An aspartate on one of the target's helices marked the site, a negative charge set among alanines, glycines and greasy side chains. The target was a DUF4936 family protein from an unclassified Roseateles, possibly just one domain of it, and the binder was an antibody Fv with a heavy chain (HC) and a light chain (LC). All the structures here were computed, and every verdict on binding is a prediction from a modelled interface, with nothing measured.

Target: MIEIYVYYKVAPARVEALHAVLRAWPQVRLMRRDGELGELQTWMEVHTGPDAERTAAALDGLVGPFVEGSRQVERFLPVATPAP

Starting design: VH: QVQLQQSDAELVKPGASVKISCKASGYSSNSYRIHWAKQKPEQGLEWIGYIDSSDGDTKYNEKFKGKATLTADKSSSTAYMQLNSLTSEDSAVYFCKRWGYEHWGQGTTLTVSS VL: DIQMTQSPASLSVSVGETVTITCRASENIDLYPAWYQQKQGKSPQLLVYALGFLEDGVPSRFSGSGSGTQYSLKINSLQSEDFGSYYCQHNMFYTYTFGGGTRLEIK

Predicted starting complex, target first:
């Protein structure tokens, strides 16, 4: 089952508004990069489960006004864990 | 600080093709998704499609498939829209727009006249 | 595909009046549409986005509201600089859909 990881930069002044918008999407796990000291924060959306593709696509337009630069999308499939 | 500069107005005959450009300036290295829209005189906006400059991915409004072809040159930060088999129905202002923060080009007026 | 039906197509109003422009989505949507203003001969400018947030520099006399399939842009105490065209726009699943537009003319 595909997992979709989406990340982008957000200006600190827009973080509260972005968070308020994303509250309607509780199935999407939100993360930010640890240790950033600059004016921009790196946020990540984690999309999993049968609706991952749909939720990633739906949020693309919604988050656009808050994004500095590009919205990066990475697609992963699970692989078997190697035996020790 | 980011600007989208579109090519100059075009006056063309029916049946011709035209290629409209949209050059990004003030960009340092980022790949961007560029959307295109059509607006006939005193009428509304219609979405044509987009191109993602990073990988060439495109998506078109079905109405414009076969009419418009979107391309991009990442090295020059320029997106292009080619319009084929022009008729008077193609006379309009065409805008490019960057996805994300609100950056619109100034518009390119196309006049198709016999 | 989601279609946006915008009304009215045009209005002729006086400075100081309150205006409401309506945009109806063909499906129940989870997202508020964006609203744009376009002055004659200019590119569209964003007014309202997401959950009714105002773009920086937009006067507080503008407000967006709605839910489900019905959304509105309201302009209180209309000013002479507010004439022009207004469009709602939906952005979902990598596509854009514009409403048909509303031309606002000052009497």
């Amino acid at each position: 089952m595909i997992e979709i990881y989406v990340y982008y930069k957000v200006a600190p002044a827009r973080v509260e508004a972005l968070h308020a918008v994303l509250r309607a999407w509780p199935q999407v796990r939100l993360m930010r990069r640890d240790g950033e000291l600059g004016e921009l924060q790196t946020w990540m959306e984690v999309h999993t489960g049968p609706d991952a593709e749909r939720t990633a696509a739906a949020l693309d337009g919604l988050v656009g006004p808050f994004v500095e630069g590009s919205r990066q999308v990475e697609r992963f499939l699970p692989v078997a864990t190697p035996a020790p | 600080q980011v600007q989208l500069q579109q090519s100059d107005a075009e006056l063309v005959k029916p049946g011709a093709s035209v290629k409209i450009s949209c050059k990004a300036s003030g960009y340092s290295s980022n790949s961007y998704r560029i959307h295109w829209a059509k607006q006939k005189p005193e009428q509304g906006l219609e979405w044509i499609g987009y191109i993602d400059s990073s990988d060439g991915d495109t998506k078109y409004n079905e109405k414009f498939k076969g009419k418009a072809t979107l391309t991009a040159d990442k090295s020059s930060s320029t997106a292009y829209m080619q319009l084929n088999s022009l008729t008077s129905e193609d006379s309009a202002v065409y805008f490019c727009k960057r996805w994300g923060y609100e950056h619109w080009g100034q518009g390119t007026t196309l006049t198709v006249s016999s | 595909d989601i279609q946006m039906t915008q009304s009215p197509a045009s209005l002729s109003v006086s400075v100081g009046e309150t205006v409401t422009i309506t945009c109806r989505a063909s499906e129940n949507i989870d997202l508020y549409p964006a609203w744009y203003q376009q002055k004659q001969g200019k590119s569209p400018q964003l007014l309202v986005y997401a959950l009714g947030f105002l773009e920086d520099g937009v006067p507080s006399r503008f407000s967006g509201s709605g839910s489900g399939t019905q959304y509105s842009l309201k302009i209180n105490s209309l000013q002479s600089e507010d004439f022009g065209s207004y469009y709602c726009q939906h952005n979902m699943f990598y596509t854009y859909t514009f409403g048909g537009g509303t031309r606002l003319e000052i009497k």

Numbering runs sequentially along each chain, without an antibody numbering scheme. Binder residues carry HC or LC, and all others belong to the target.

The aspartate was D60. In the starting model it formed a salt bridge with HC R33 and a hydrogen bond with HC W99, whose ring also lay along G64, V67, S70 and R71. LC Y94 rested on A57 and D60, LC Y49 on P65 and F66, and LC F53 on A17 and V21. Each round modified the best design so far, called the parent, and was judged against it.

Round 1 made the change LC L51F in CDR-L2, and predicted recognition of the target was about equal to the parent's. The leucine had touched V21, and the larger ring reached A24 as well. Meanwhile HC W99 lost its hydrogen bond to D60 and its contact with S70, which may have offset the extra packing. The starting design remained the parent.

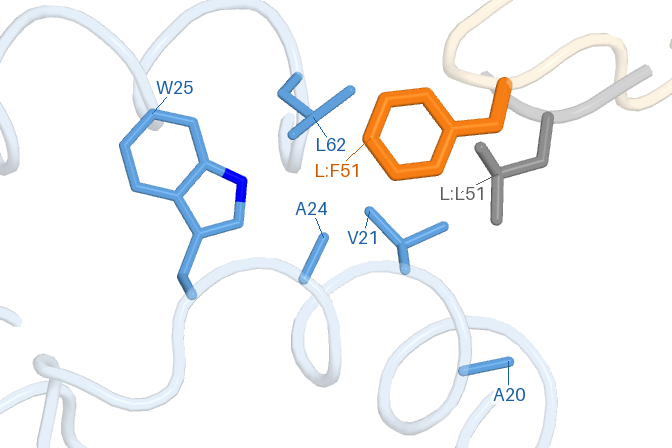
LC L51F beside target V21, A24 and W25, with the old side chain in gray, the new one in orange and target residues in blue. In every panel, a dashed line is a polar contact in that particular model; the text goes by what most predictions agree on, which may be fewer bonds.

Round 2 tried HC Y32W in CDR-H1, with no real change in affinity predicted. Neither ring kept a steady contact with the target, so the added aromatic surface apparently had nothing to bury itself against. The change was set aside.

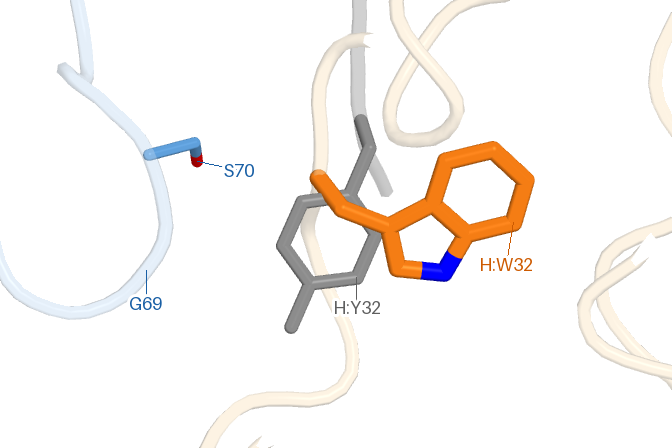
HC Y32W with target G69 and S70.

With HC S31R and HC Y101L introduced in round 3, the computed affinity held steady. The CDR-H1 serine had only grazed S70, whereas the longer arginine hydrogen-bonded to Q72. In CDR-H3, the tyrosine had brushed G64, P65 and V67, and the leucine settled against E68 instead. LC F53 also let go of V21. The new contacts brought no net benefit, and neither change was kept.

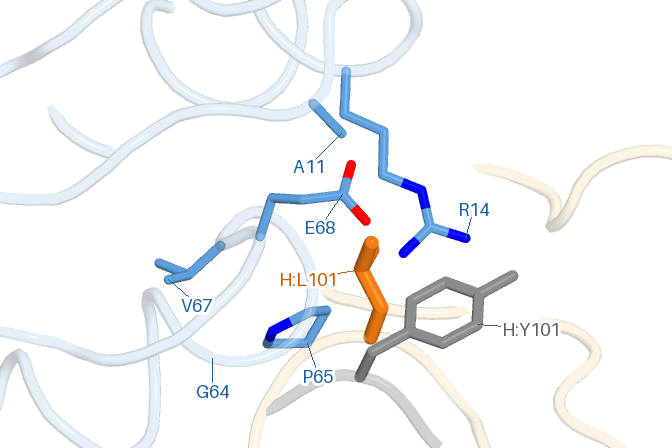
HC Y101L with target G64, P65, V67 and E68.

Judged against the parent, round 4's LC F93G had a modelled hold that was neither firmer nor looser. This CDR-L3 ring had covered R54 and A57, while glycine scarcely reached A57. Elsewhere, HC D52 and the backbone of HC Y32 gained hydrogen bonds to S70, as HC W99 lost both its contact there and its bond to D60. Either the ring contributed little or the rearrangement made up for it. The parent stayed.

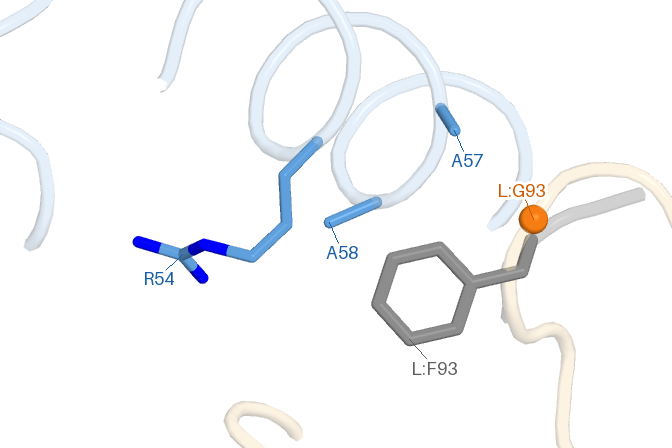
LC F93G with target R54, A57 and A58.

Round 5 paired HC Y101S with LC Y94S, and binding was expected to be about as strong as before. HC S101 had no lasting contact. In CDR-L3, LC S94 replaced the tyrosine's packing on A57 and D60 with a hydrogen bond to D60, a natural job for a hydroxyl facing a carboxylate.

The pose shifted too. HC W99 gave up its D60 bond and its contacts with V67 and S70 in exchange for P65 and a bond to the G64 backbone, and LC Y49 reached A17. This different fit was not carried forward.

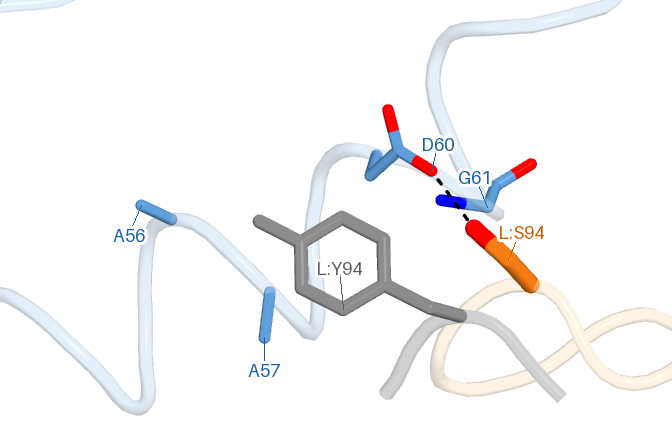
LC Y94S with target A57, D60 and G61.

Round 6 brought HC E102R in CDR-H3, predicted to bind more tightly than the parent. The glutamate had made no stable contact, but the arginine lay against P65 and hydrogen-bonded to its backbone. Next door, HC Y101 gained packing on P65 and a bond to the G61 backbone, while HC W99 slipped off S70.

The new positive charge sat close to the target's R14, which would ordinarily be unfavorable. Arginine's long reach and its ability to donate hydrogen bonds to a carbonyl seem to have mattered more. This variant became the parent.

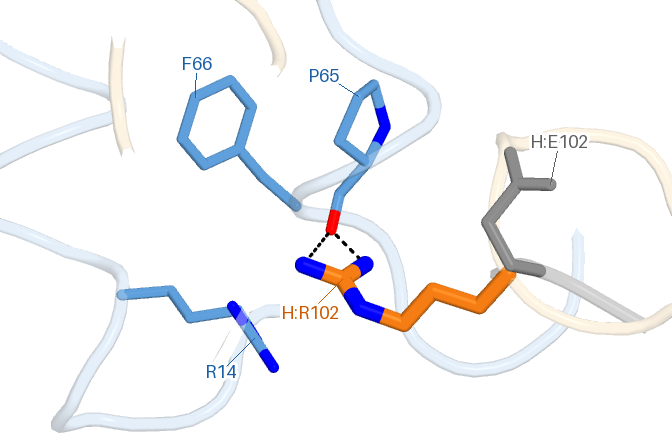
HC E102R with target R14, P65 and F66.

In round 7's HC S31D variant, modelled recognition matched the parent's. Where serine had skimmed S70, aspartate packed against it and made a hydrogen bond through its own backbone, something that needs no acidic side chain. As with the earlier arginine, more contact at this edge of the site did not seem to pay, and the serine stayed.

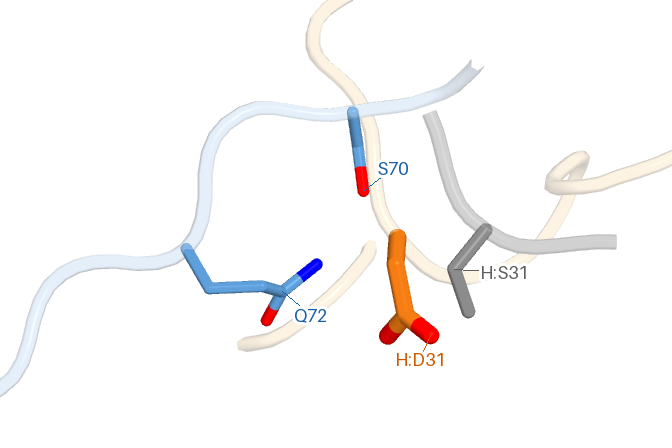
HC S31D with target S70 and Q72.

Round 8 combined LC F53Y and LC M92Y, and the prediction was a gain in affinity. In this parent, the CDR-L2 phenylalanine touched only A17, while the tyrosine spanned A17 and V21, a nonpolar patch well suited to a flat ring. In CDR-L3, the methionine had just brushed R54, and its replacement found no steady partner. The contacts point toward LC Y53, but neither change was tested alone, so the credit belongs to the pair. Both entered the parent.

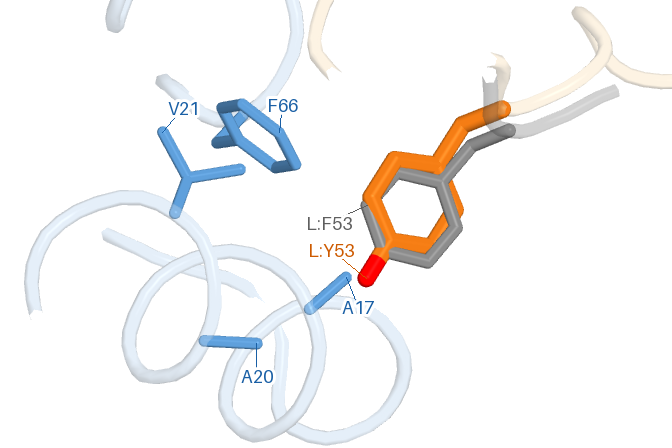
LC F53Y with target A17, V21 and F66.

With LC Y94I introduced in round 9, predicted affinity fell sharply. Isoleucine kept the contact with A57 but lost D60, and HC Y32 came away from G69 and S70, which it touched in this parent. Size alone is an unlikely explanation, since the much smaller serine had been tolerated, albeit with a second change and a shifted pose. Tyrosine and serine both engaged D60, which suggests that this position needs to reach the aspartate. The tyrosine was retained.

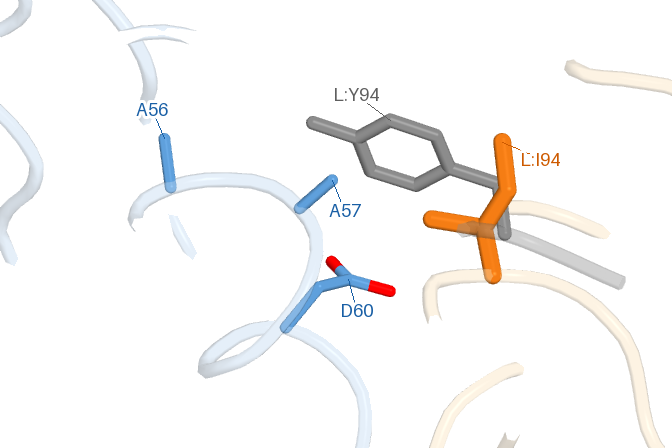
LC Y94I with target A56, A57 and D60.

Round 10's LC F93M left the computed grip about as firm as the parent's. Methionine rested on A57 just as phenylalanine now did, although LC L31 lost a contact with A58. Together with the glycine result, this suggested a forgiving position with no need for a ring. The parent was unchanged.

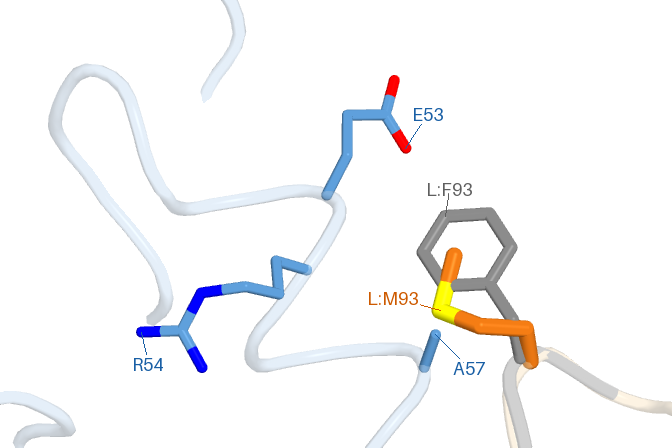
LC F93M with target E53, R54 and A57.

Round 11 made HC Y27A and LC Y53G, and binding was expected to be far weaker. Position 27, in CDR-H1, had no steady target contact with either residue. Glycine at LC 53 left A17 and V21 without their ring, and nearby LC A50 lost F66. That missing hydrophobic cover is a plausible cause, though removing the HC tyrosine could also have unsettled its loop. Both changes were dropped.

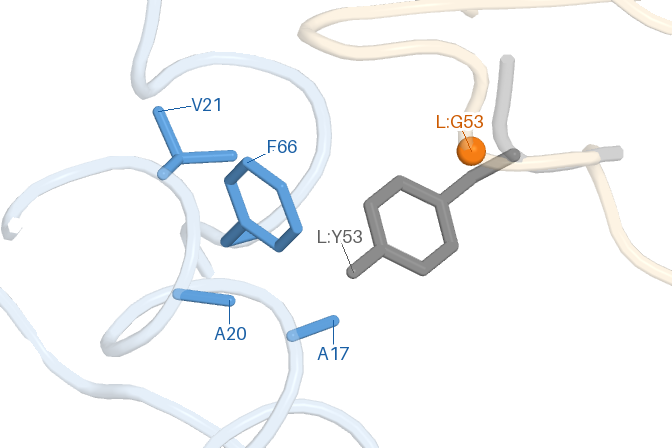
LC Y53G with target A17, V21 and F66.

Round 12 tried HC Y27G with HC R102E, giving a binder predicted to be looser than the parent. HC 27 again stayed clear of the target. The restored glutamate only grazed P65, without the arginine's backbone bond, and HC Y101 lost its bond to G61. HC Y32 left S70, and R14 switched its salt bridge from LC D56 to LC E55.

Relieving the clash of like charges evidently did not make up for the rest. The result mirrored round 6, although the glycine may share the blame, and the parent stood.

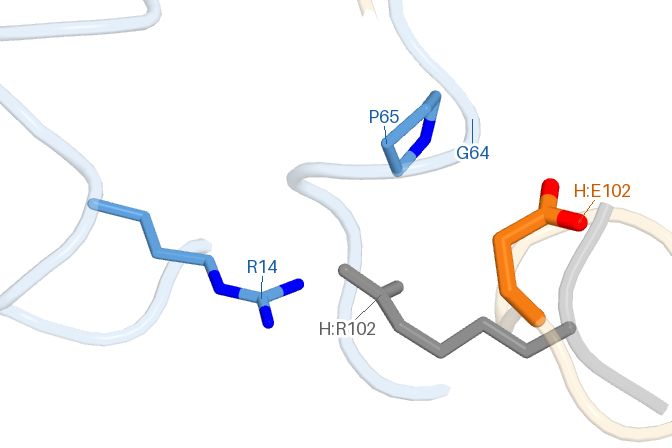
HC R102E with target R14, G64 and P65.

In round 13's LC Y49R variant, predicted recognition was far poorer than the parent's. This framework tyrosine had lain on P65 and F66 while hydrogen-bonding to R14. The variant could not be placed on the target with confidence, so its contacts are unknown. Presumably arginine made a poor substitute for the ring and brought another positive charge near R14. It was discarded.

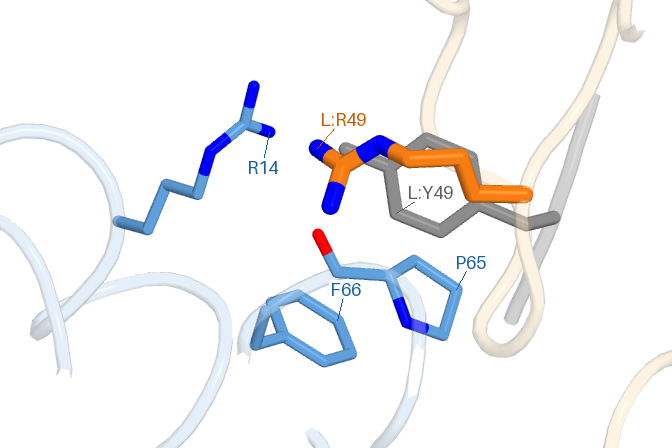
LC Y49R, laid onto the earlier design's pose, with target R14, P65 and F66.

Round 14 combined HC W99N and LC Y94L, with a large predicted loss of affinity. The CDR-H3 tryptophan had bonded to both the side chain and backbone of D60 and packed across D60, V63, G64, V67 and R71, while the tyrosine covered A57 and D60. No reliable pose emerged for the variant. Asparagine could hardly replace so broad a surface, but leucine resembles the isoleucine that had already fared badly at LC 94, so the loss cannot be pinned on either change. Neither was kept.

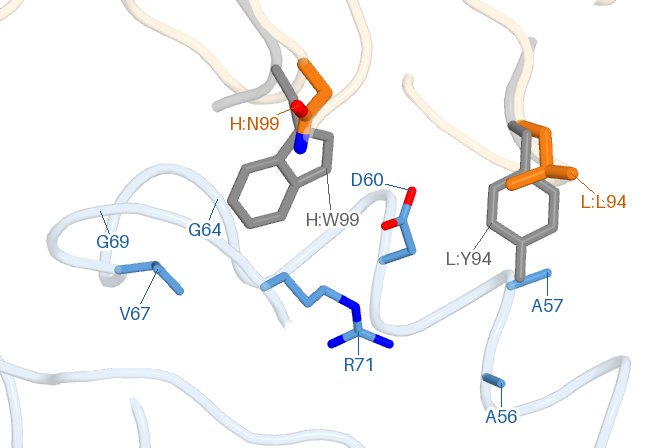
HC W99N and LC Y94L, laid onto the earlier design's pose, with target A57, D60, G64, V67 and R71.

With HC G100N introduced in round 15, the modelled affinity rose. Like the glycine, this CDR-H3 asparagine made only glancing contact with G64 and P65, so its own contacts do not explain the gain. The differences lay elsewhere. LC N91 bonded to the A57 backbone, and LC Y96 bonded to D60 and packed on G61. HC W99 lost its bond to the D60 side chain, and HC Y32 left G69 and S70. Replacing a flexible glycine may have adjusted the loop and seated CDR-L3 better. The change was kept.

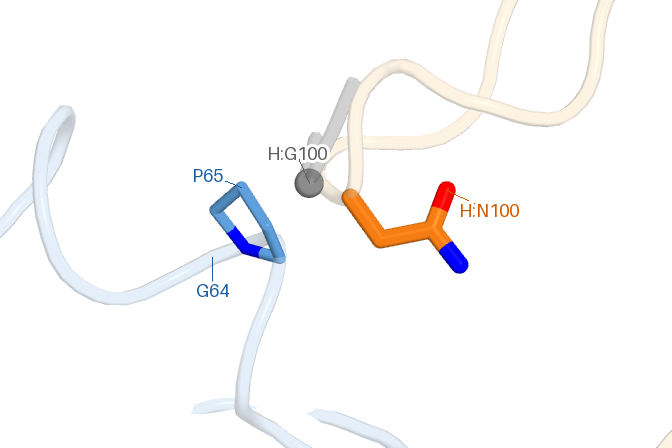
HC G100N with target G64 and P65.

That variant was the best overall, carrying HC G100N, HC E102R, LC F53Y and LC M92Y. It was predicted to bind far better than the starting design, with a confidently modelled interface.

Final design: VH: QVQLQQSDAELVKPGASVKISCKASGYSSNSYRIHWAKQKPEQGLEWIGYIDSSDGDTKYNEKFKGKATLTADKSSSTAYMQLNSLTSEDSAVYFCKRWNYRHWGQGTTLTVSS VL: DIQMTQSPASLSVSVGETVTITCRASENIDLYPAWYQQKQGKSPQLLVYALGYLEDGVPSRFSGSGSGTQYSLKINSLQSEDFGSYYCQHNYFYTYTFGGGTRLEIK

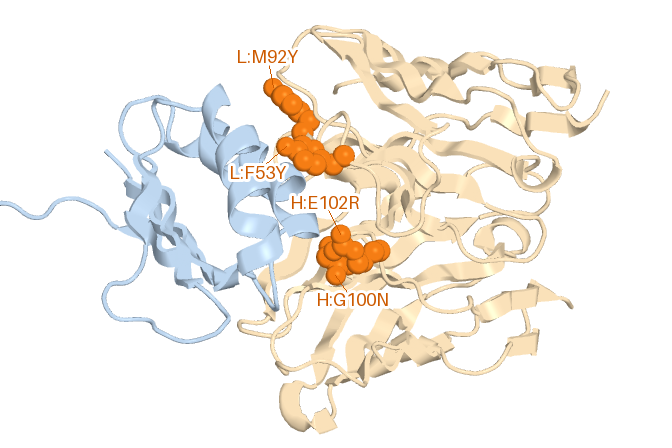
The whole final complex, with the target in pale blue, the binder in pale orange and side chains that differ from the start as orange spheres.

For this target, the predictions favor surrounding D60 with a positive charge and polar aromatics. In the final model, HC R33 supplied the salt bridge, LC Y96 a hydrogen bond, and HC W99 and LC Y94 the packing. Along the same helix, they favor hydrogen bonds to the backbone, from LC N91 at A57, HC Y101 at G61 and HC R102 at P65, with asparagine preferred to glycine at HC 100. They also favor rings over the nonpolar patches, with LC Y49 on P65 and F66 and LC Y53 on A17 and V21. The acidic LC D56 paired with R14.

The predictions argue against an aliphatic side chain at LC 94, arginine at LC 49 and glutamate at HC 102. Shrinking HC W99, LC Y53 or HC Y27 also looks risky, though each was only tried alongside another change. LC 93 was tolerant, and the substitutions tried at HC 31, HC 32 and LC 51 brought no predicted gain.